Side-chain changes in a minibinder against a bacterial transferase

The starting design is an 88-residue minibinder that lays two helices, a strand and nearby loops against a patch of loops on its target, a bacterial transferase.

Target sequence: MRDIIILGAGGLARETAFLIDEINRHSATWTILGFADADERSLGAQIGKHKIICTEDSLLEMKVAAAIGIGDPKTLAKITARLQDRPNVSFPNLVHPNVVWDRERIEMGEGNIVCAGSIFTTDIRIGSFNFFNLNCTYGHDIRIASHCVFNPGINLSGGVEIGSRCLIGTGATILQYLTIGDDVTVGAGSVVTKSVASGTTVIGIPAKPLAPKDERA

Starting design: GDDDDDDDDFDDVDPEILAQRLVDAIAAVRAVLANGGDYSEEEMEEIYRLLDQIDALTEALRARGLKVYIVALDGSPDDIEIIFEPPD

The two are predicted to dock like this:
């Protein structure tokens, strides 16, 4: 059994603890030591059957595995930038036992979290520190960079490429062979029909860029 | 110019009927999308046809002076509300 700390104290951190419990039920692998949070004032707070036992800065001095249960891509990228150059902290991929995938034809970096009910098909390349939430489908030949958050119920069609630090909202669909740049947000329930430039927020059916607030009608 | 006969036909339609057609078109495109990708050439044609219809209905409702928003309630993909507001 290997020791692991979960970074974050919100809903996705608690979902990550649940994911680890499900992994352990299938094959006993991890001992959850507790949670890490940015705020020292939260030390000792109870989260389910665990506690906030350290700060994120304390991890810099520990020899431990870590899982990052944070749902904001920019925060996720910032935290990993501070931690990933430290040889004392490791970032395992955590994959629910129910995930359906062509394991031998999928490349995956480190620190990815893959929740229950997701289906990855074949010839997929995934970077690092992505959060793949519940019940998503990922088509063939998909490329995903790093620090992305995929909320529940997403359908990514084949040949889609996604940059870094993207947030893909609950129930969104991205049609085949589209390119999504860096720092893109796709609103919940959207249907993306055209490639999306970096730094853009798109929403709707079909998805369209959000105008600045003063121009919205 | 444009030879889109469907847009010309909307002027005589009751806004409440246009709104129902919009709801129906959204449900139809979601049904095709639920099959999952990759979509066949025929499925892609149907998806884009429905999306064009959604755009045309939305613009027809907006031309009547209504503000039209398509929103997912509480982030659920199955709960979509179409919001109509009078013009400012």
């Amino acid at each position: 059994m290997r020791d692991i700390i979960i970074l974050g104290a919100g809903g996705l951190a608690r979902e990550t603890a649940f994911l680890i419990d499900e992994i352990n039920r299938h094959s006993a692998t991890w001992t959850i030591l507790g949670f890490a949070d940015a705020d020292e004032r939260s030390l000792g707070a109870q989260i389910g059957k665990h506690k906030i036992i350290c700060t994120e800065d304390s991890l810099l001095e520990m020899k431990v595995a870590a899982a990052i249960g944070i749902g904001d891509p920019k925060t996720l990228a910032k935290i990993t930038a501070r931690l990933q150059d430290r040889p004392n902290v490791s970032f395992p991929n955590l994959v629910h036992p129910n995930v359906v995938w062509d394991r031998e034809r999928i490349e995956m970096g480190e620190g990815n979290i893959v929740c229950a009910g997701s289906i990855f098909t074949t010839d997929i390349r995934i970077g690092s520190f992505n959060f793949f939430n519940l019940n998503c489908t990922y088509g063939h030949d998909i490329r995903i960079a790093s620090h992305c958050v995929f909320n529940p119920g997403i359908n990514l069609s084949g040949g889609v490429e996604i940059g870094s630090r993207c947030l893909i909202g609950t129930g969104a669909t991205i049609l085949q062979y589209l390119t999504i740049g860096d720092d893109v947000t796709v609103g919940a329930g959207s249907v993306v029909t055209k490639s999306v430039a970096s730094g853009t927020t798109v929403i709707g059916i079909p998805a369209k860029p959000l105008a600045p607030k003063d121009e919205r009608a | 110019g444009d030879d889109d006969d469907d847009d010309d036909d909307f002027d005589d339609v009751d806004p409440e009927i246009l709104a129902q057609r919009l709801v129906d078109a959204i449900a139809a495109v979601r049904a095709v999308l639920a099959n999952g990708g990759d979509y066949s050439e025929e499925e892609m044609e149907e998806i884009y046809r429905l999306l064009d219809q959604i755009d045309a209905l939305t613009e027809a409702l907006r031309a009547r002076g209504l503000k039209v928003y398509i929103v997912a309630l509480d982030g659920s993909p199955d709960d979509i509300e179409i919001i109509f507001e009078p013009p400012d």

All structures and binding effects here are computed, not measured.

The binder's helix 2 sets L33 against target V191, while helix 3 covers target I205 and P206 with L51 and I54, and pairs D55 with target K208. Between the helices, binder D38 and Y39 reach target H140, L175 and Q176. Throughout, positions up to 88 are the binder's, and higher numbers are the target's.

The first candidate is V29→L + L51→V, and following these changes the binder is predicted to bind more tightly than the start. In helix 2, the longer L29 brushes target V191 as well as I205. In helix 3, the shorter V51 keeps P206 but trades I205 for T193. The binder shifts, bringing I47 onto L175 and giving the L33 backbone a hydrogen bond to N155, though bonds to H140 and T193 are lost. The gain may come from this reseating, and the pair becomes the running best.

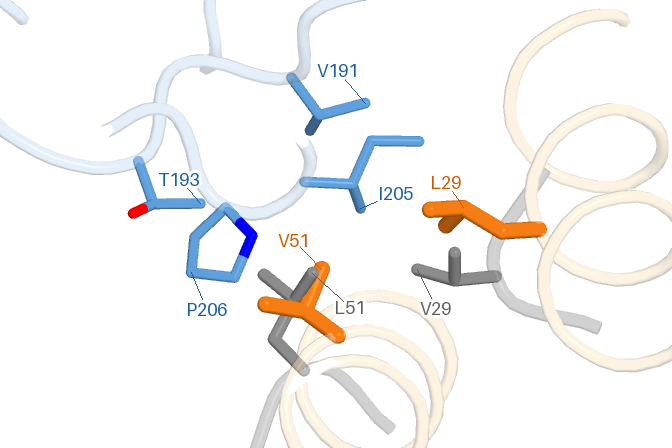
V29→L + L51→V near target V191, T193, I205 and P206, with old side chains gray, new ones orange and target residues blue. Dashes in these pictures mark polar contacts in a single prediction; the text goes by what most predictions agree on, which may be fewer bonds.

Predicted affinity after Y39→A + I70→M is reduced. Alanine keeps the loop's backbone hydrogen bond to target Q176 but has no ring to rest on L175, and as the binder moves, I47 and Y48 leave L175 too. In strand 1, methionine meets I205 as isoleucine does. Uncovering the nonpolar L175 is a plausible cost.

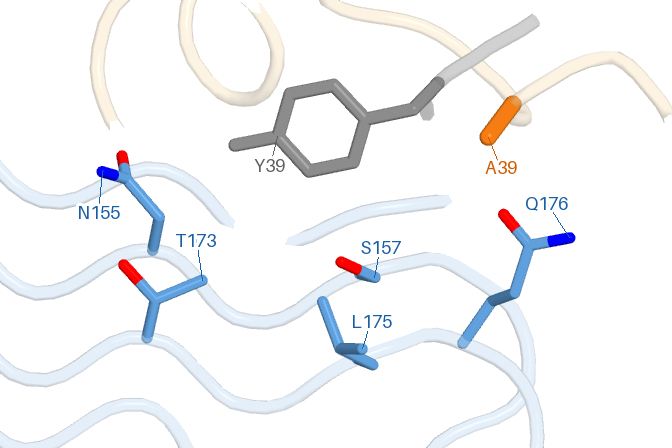
Y39→A beside target L175 and Q176.

The computed affinity conferred by L33→V + D55→F trails that of the running best by a wide margin. No reliable placement emerges, so only the old contacts offer clues. Valine may be too short to reach target T173 as L33 does, and phenylalanine cannot replace the salt bridge from D55 to K208.

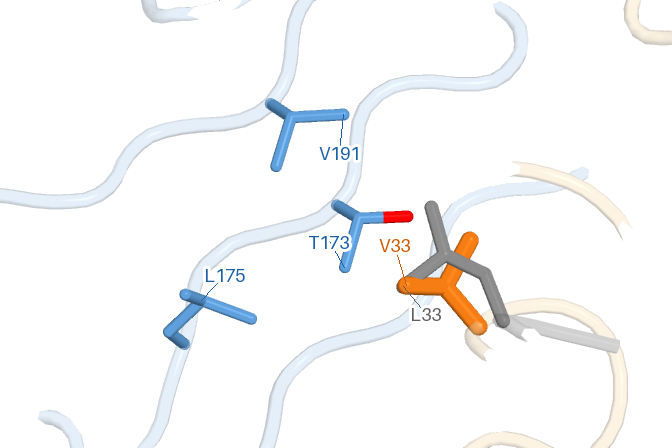
L33→V near target T173, L175 and V191.

Following L33→I + M44→E, the binder is expected to bind less tightly. It shifts so that I33 touches target T173 and V191 but lacks the backbone bond to N155. In helix 3, M44 lies against L175 and Q176, whereas glutamate only hydrogen-bonds to Q176. That bond may be poor compensation for the lost nonpolar contact.

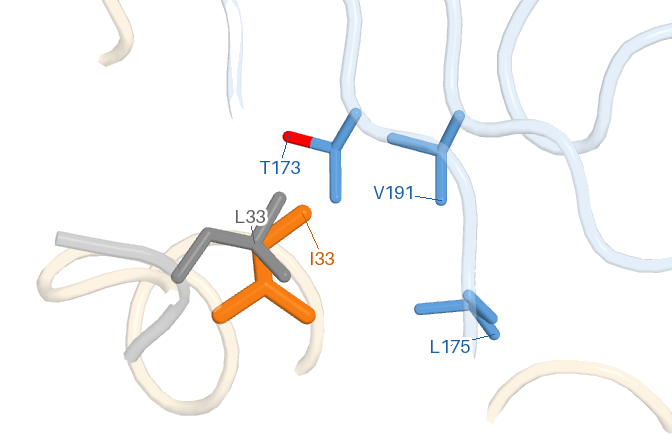
L33→I near target T173, L175 and V191.

Modelled affinity after L29→W + Y39→W is sharply reduced, and the binder cannot be placed with confidence. L29 only grazes target V191 and I205, but light contact need not mean room for a double ring. Tryptophan could also disturb the fit of position 39 against L175 and Q176.

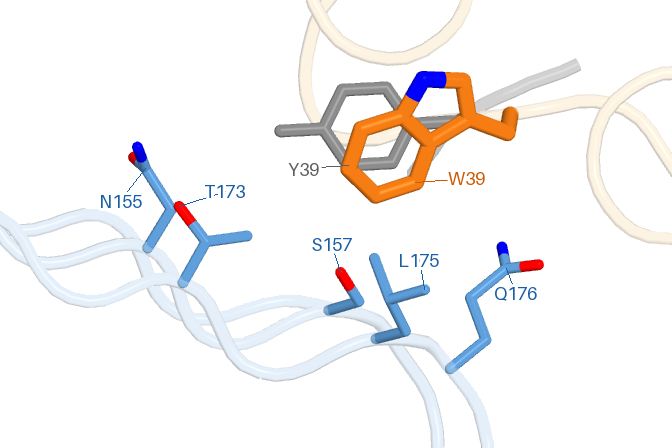
Y39→W beside target L175 and Q176.

The predicted affinity conferred by D79→E + I80→Q roughly equals that of the running best. Neither acid at loop position 79 holds on to the target. In strand 2, the contact of I80 with target G189 gives way to a faint one between glutamine and A188. Restored hydrogen bonds to H140 and T193 elsewhere may offset that loss. The changes are not kept.

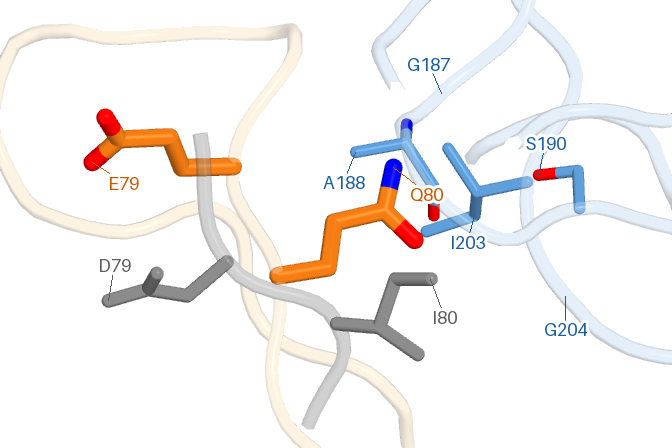
D79→E + I80→Q near target A188, S190 and G204, with the old binder overlaid on the new pose.

Following G37→T + V51→W, the binder is predicted to bind far less tightly, with no dependable bound arrangement. G37 sits in a loop skimming target T137, S157, G158 and Q176, where a branched side chain may not be tolerated. Tryptophan is also much bulkier than the valine that fits against T193 and P206, so either change could be responsible.

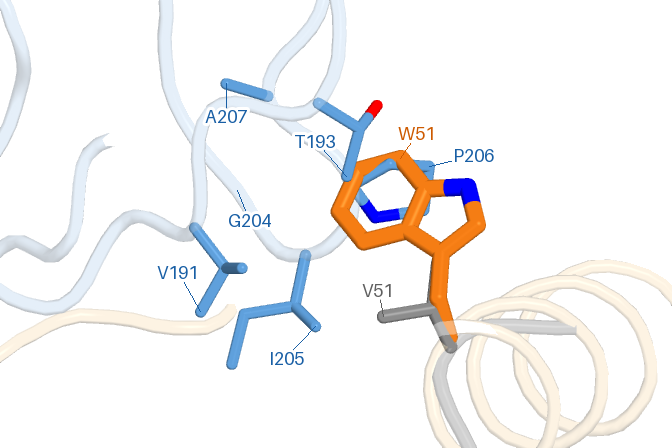
V51→W near target T193, I205 and P206, with the candidate overlaid on the earlier design's pose.

Computed affinity after D55→E + P87→I is greatly improved. In helix 3, glutamate keeps both the contact with target P206 and the salt bridge to K208, while position 87 has no lasting contact before or after. The binder shifts, bringing I70 onto G189 and A72 onto T170, and D38 regains its hydrogen bond to H140. Glutamate's extra carbon may let the charges stay paired as strand 1 settles, though its effect is not isolated. Both changes enter the running best.

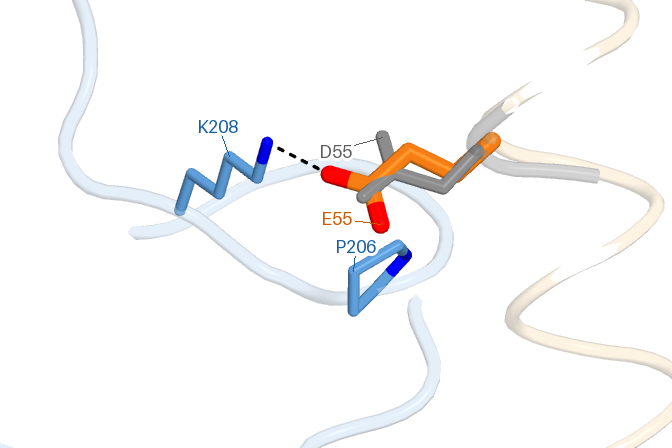
D55→E beside target P206 and K208.

The modelled affinity conferred by I17→E + T58→D falls far below that of the running best. Neither position, in helices 2 and 3 respectively, steadily touches the target in either form, so direct contacts do not explain the drop. Elsewhere, I26 leaves target I205, I70 leaves G189, and the bond to N155 disappears. The new acids may unsettle the binder's own helices.

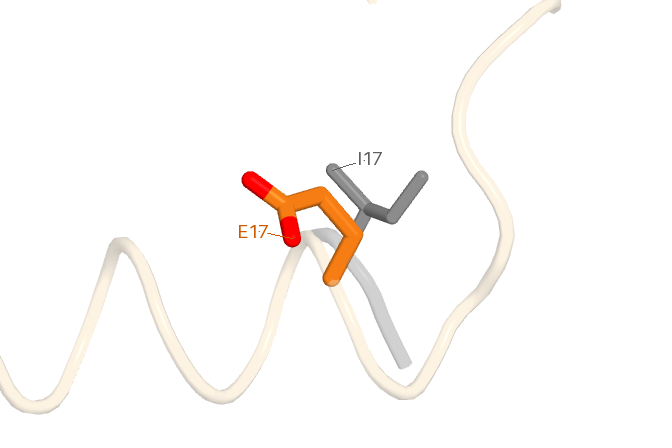
I17→E, with the old binder overlaid on the new pose and no target residue near enough to draw.

Following I26→F + A34→E, the binder is expected to bind more tightly. Both changes lie in helix 2. Phenylalanine takes over the contact with target I205, perhaps offering it a broader nonpolar face, and V51 now reaches I205 too, while I80 gains G171. Position 34 has no steady contact as either residue, so any contribution from it is probably indirect. This candidate becomes the running best.

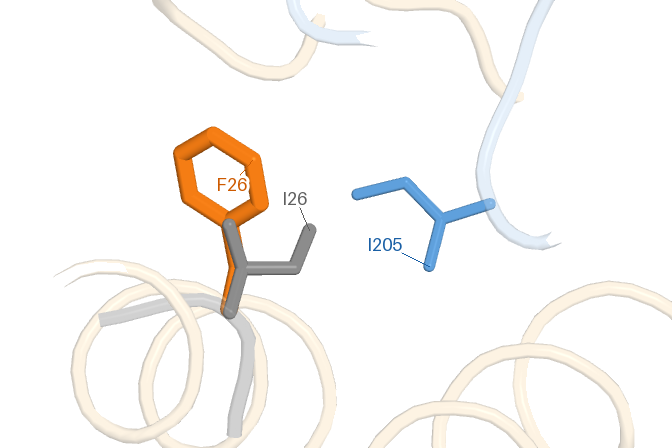
I26→F against target I205.

Predicted affinity after G37→V + T58→Y is much reduced. Valine keeps the backbone bond to target S157 and adds contact with T137 and N155, while tyrosine newly grazes I205 and P206. However, L33 loses its bond to N155, and L29 comes off I205. Added contacts can evidently come at the expense of existing ones, and valine may also strain a loop shape that glycine adopts easily.

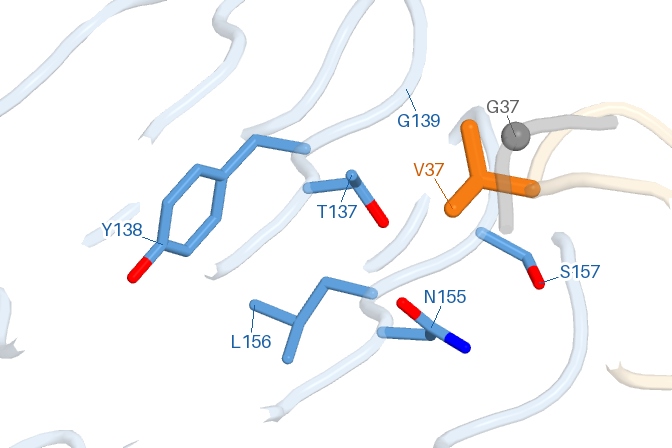
G37→V near target T137, N155 and S157.

The computed affinity conferred by R30→P + Y39→F trails the running best by a long way, and no trustworthy pose results. R30 has only slight contact with target G171, but proline lacks the backbone amide hydrogen a helix relies on and probably disrupts helix 2. Phenylalanine retains a ring that could cover L175, so this pairing says little about the tyrosine hydroxyl.

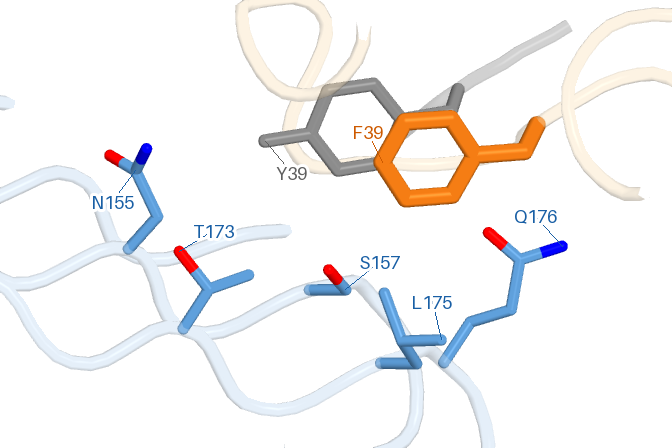
Y39→F near target N155, L175 and Q176.

Following I47→F + I70→M, the binder is predicted to bind much less tightly. In helix 3, F47 keeps target L175 and adds V191, while M70 preserves the contacts with G189, G204 and I205. The losses lie elsewhere: the backbone bonds from L33 to N155 and from G37 to S157 vanish, and Y39 leaves L175. The larger ring may be displacing the neighbouring loop.

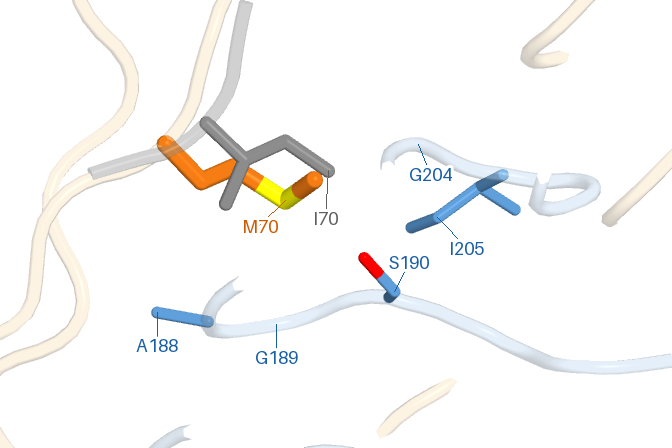
I70→M beside target G189, G204 and I205.

Modelled affinity after R30→E + E34→L is greatly reduced. Position 30 loses its light touch on target G171, I80 also leaves G171, and position 34 still has no steady partner. Such small differences hardly explain the size of the drop. Reversing one charge and removing another may alter the electrostatics or stability of helix 2.

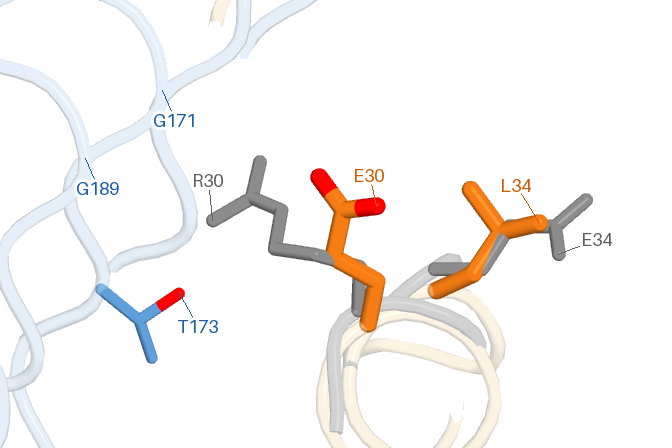
R30→E + E34→L near target G171, T173 and G189.

The expected affinity conferred by G37→S + I80→S is far below that of the running best. S37 bonds backbone to backbone with target G158 in place of the bond to S157. S80 gives up isoleucine's contacts with G171 and G189, while I70 loses G189 and G204 and P77 loses P152. The strands seem to loosen, but since glutamine at 80 is tolerated in an earlier candidate, the loss of G37 may matter as much.

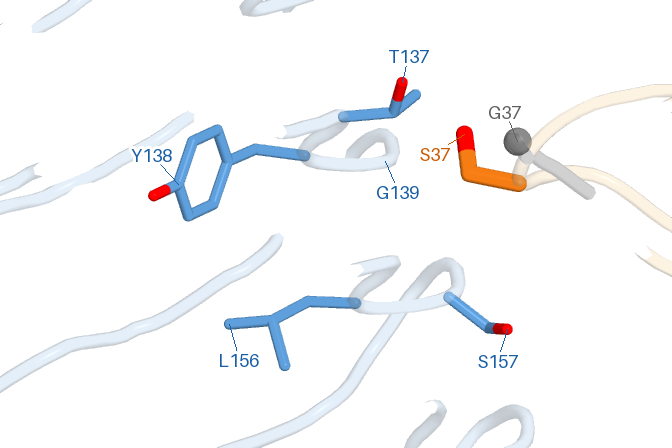
G37→S near target T137, L156 and S157.

Following E34→M + G75→V, the binder is predicted to bind less tightly. Methionine, like glutamate, finds no steady partner. In the loop after strand 1, valine exchanges glycine's backbone hydrogen bond to target T170 for contact with P152, and P77 loses both P152 and T170. Valine appears to take its neighbour's place at the cost of a hydrogen bond.

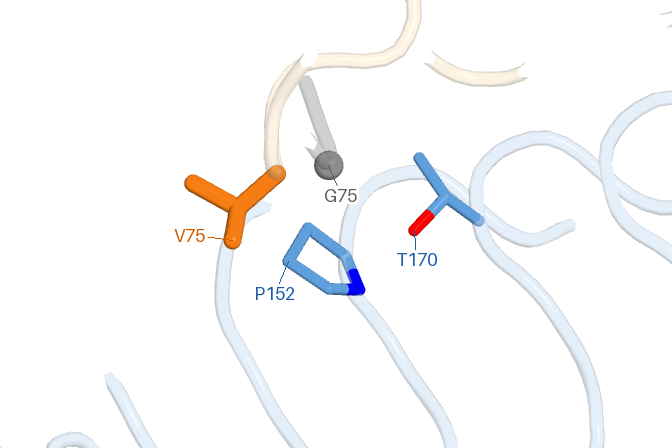
G75→V beside target P152 and T170.

Computed affinity after N35→R + Y39→H is reduced. Loop position 35 has no lasting contact either way. Histidine keeps the backbone bond to target Q176 but, like alanine, loses L175, which suggests that its smaller, more polar ring covers leucine poorly.

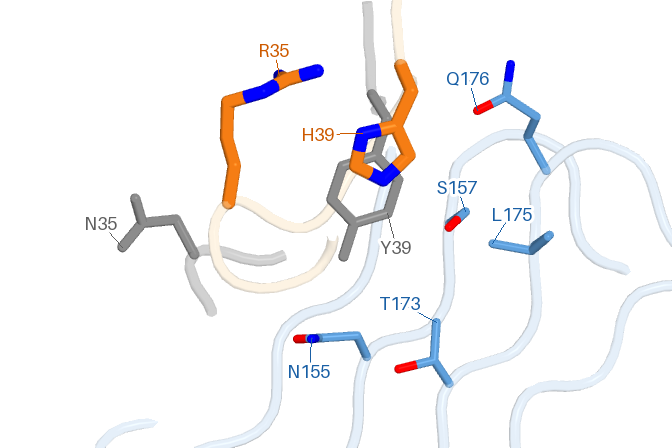
N35→R + Y39→H near target S157, L175 and Q176.

The best design overall carries V29→L + L51→V, D55→E + P87→I and I26→F + A34→E. It is predicted to bind far more tightly than the start, with a confidently modelled interface.

Final design: GDDDDDDDDFDDVDPEILAQRLVDAFAALRAVLENGGDYSEEEMEEIYRLVDQIEALTEALRARGLKVYIVALDGSPDDIEIIFEPID

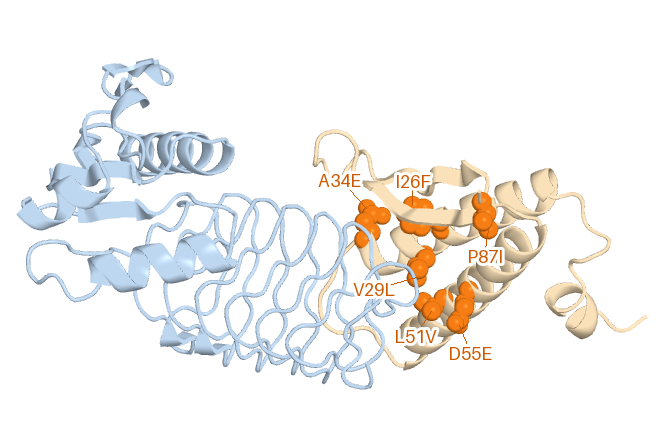
The final complex, with the target pale blue, the binder pale orange and side chains that differ from the start as orange spheres.

For this target, the predictions favor nonpolar cover over two patches. Target I205 and P206 take binder F26, L29, V51, I54 and I70, with E55 pairing with K208 at the edge. Target L175 takes Y39, I47 and Y48. Around these patches, the favored design keeps backbone hydrogen bonds from L33 to N155, G37 to S157, Y39 to Q176 and G75 to T170, with leucine at 33 and glycine at both 37 and 75.

Because the changes come in pairs, the cautions are tentative. The predictions disfavor replacing those glycines or Y39, putting large aromatics at 29, 47 or 51, removing the acid at 55, and placing proline in helix 2. They also favor keeping I17, R30, E34 and T58, even though these residues have little or no contact with the target.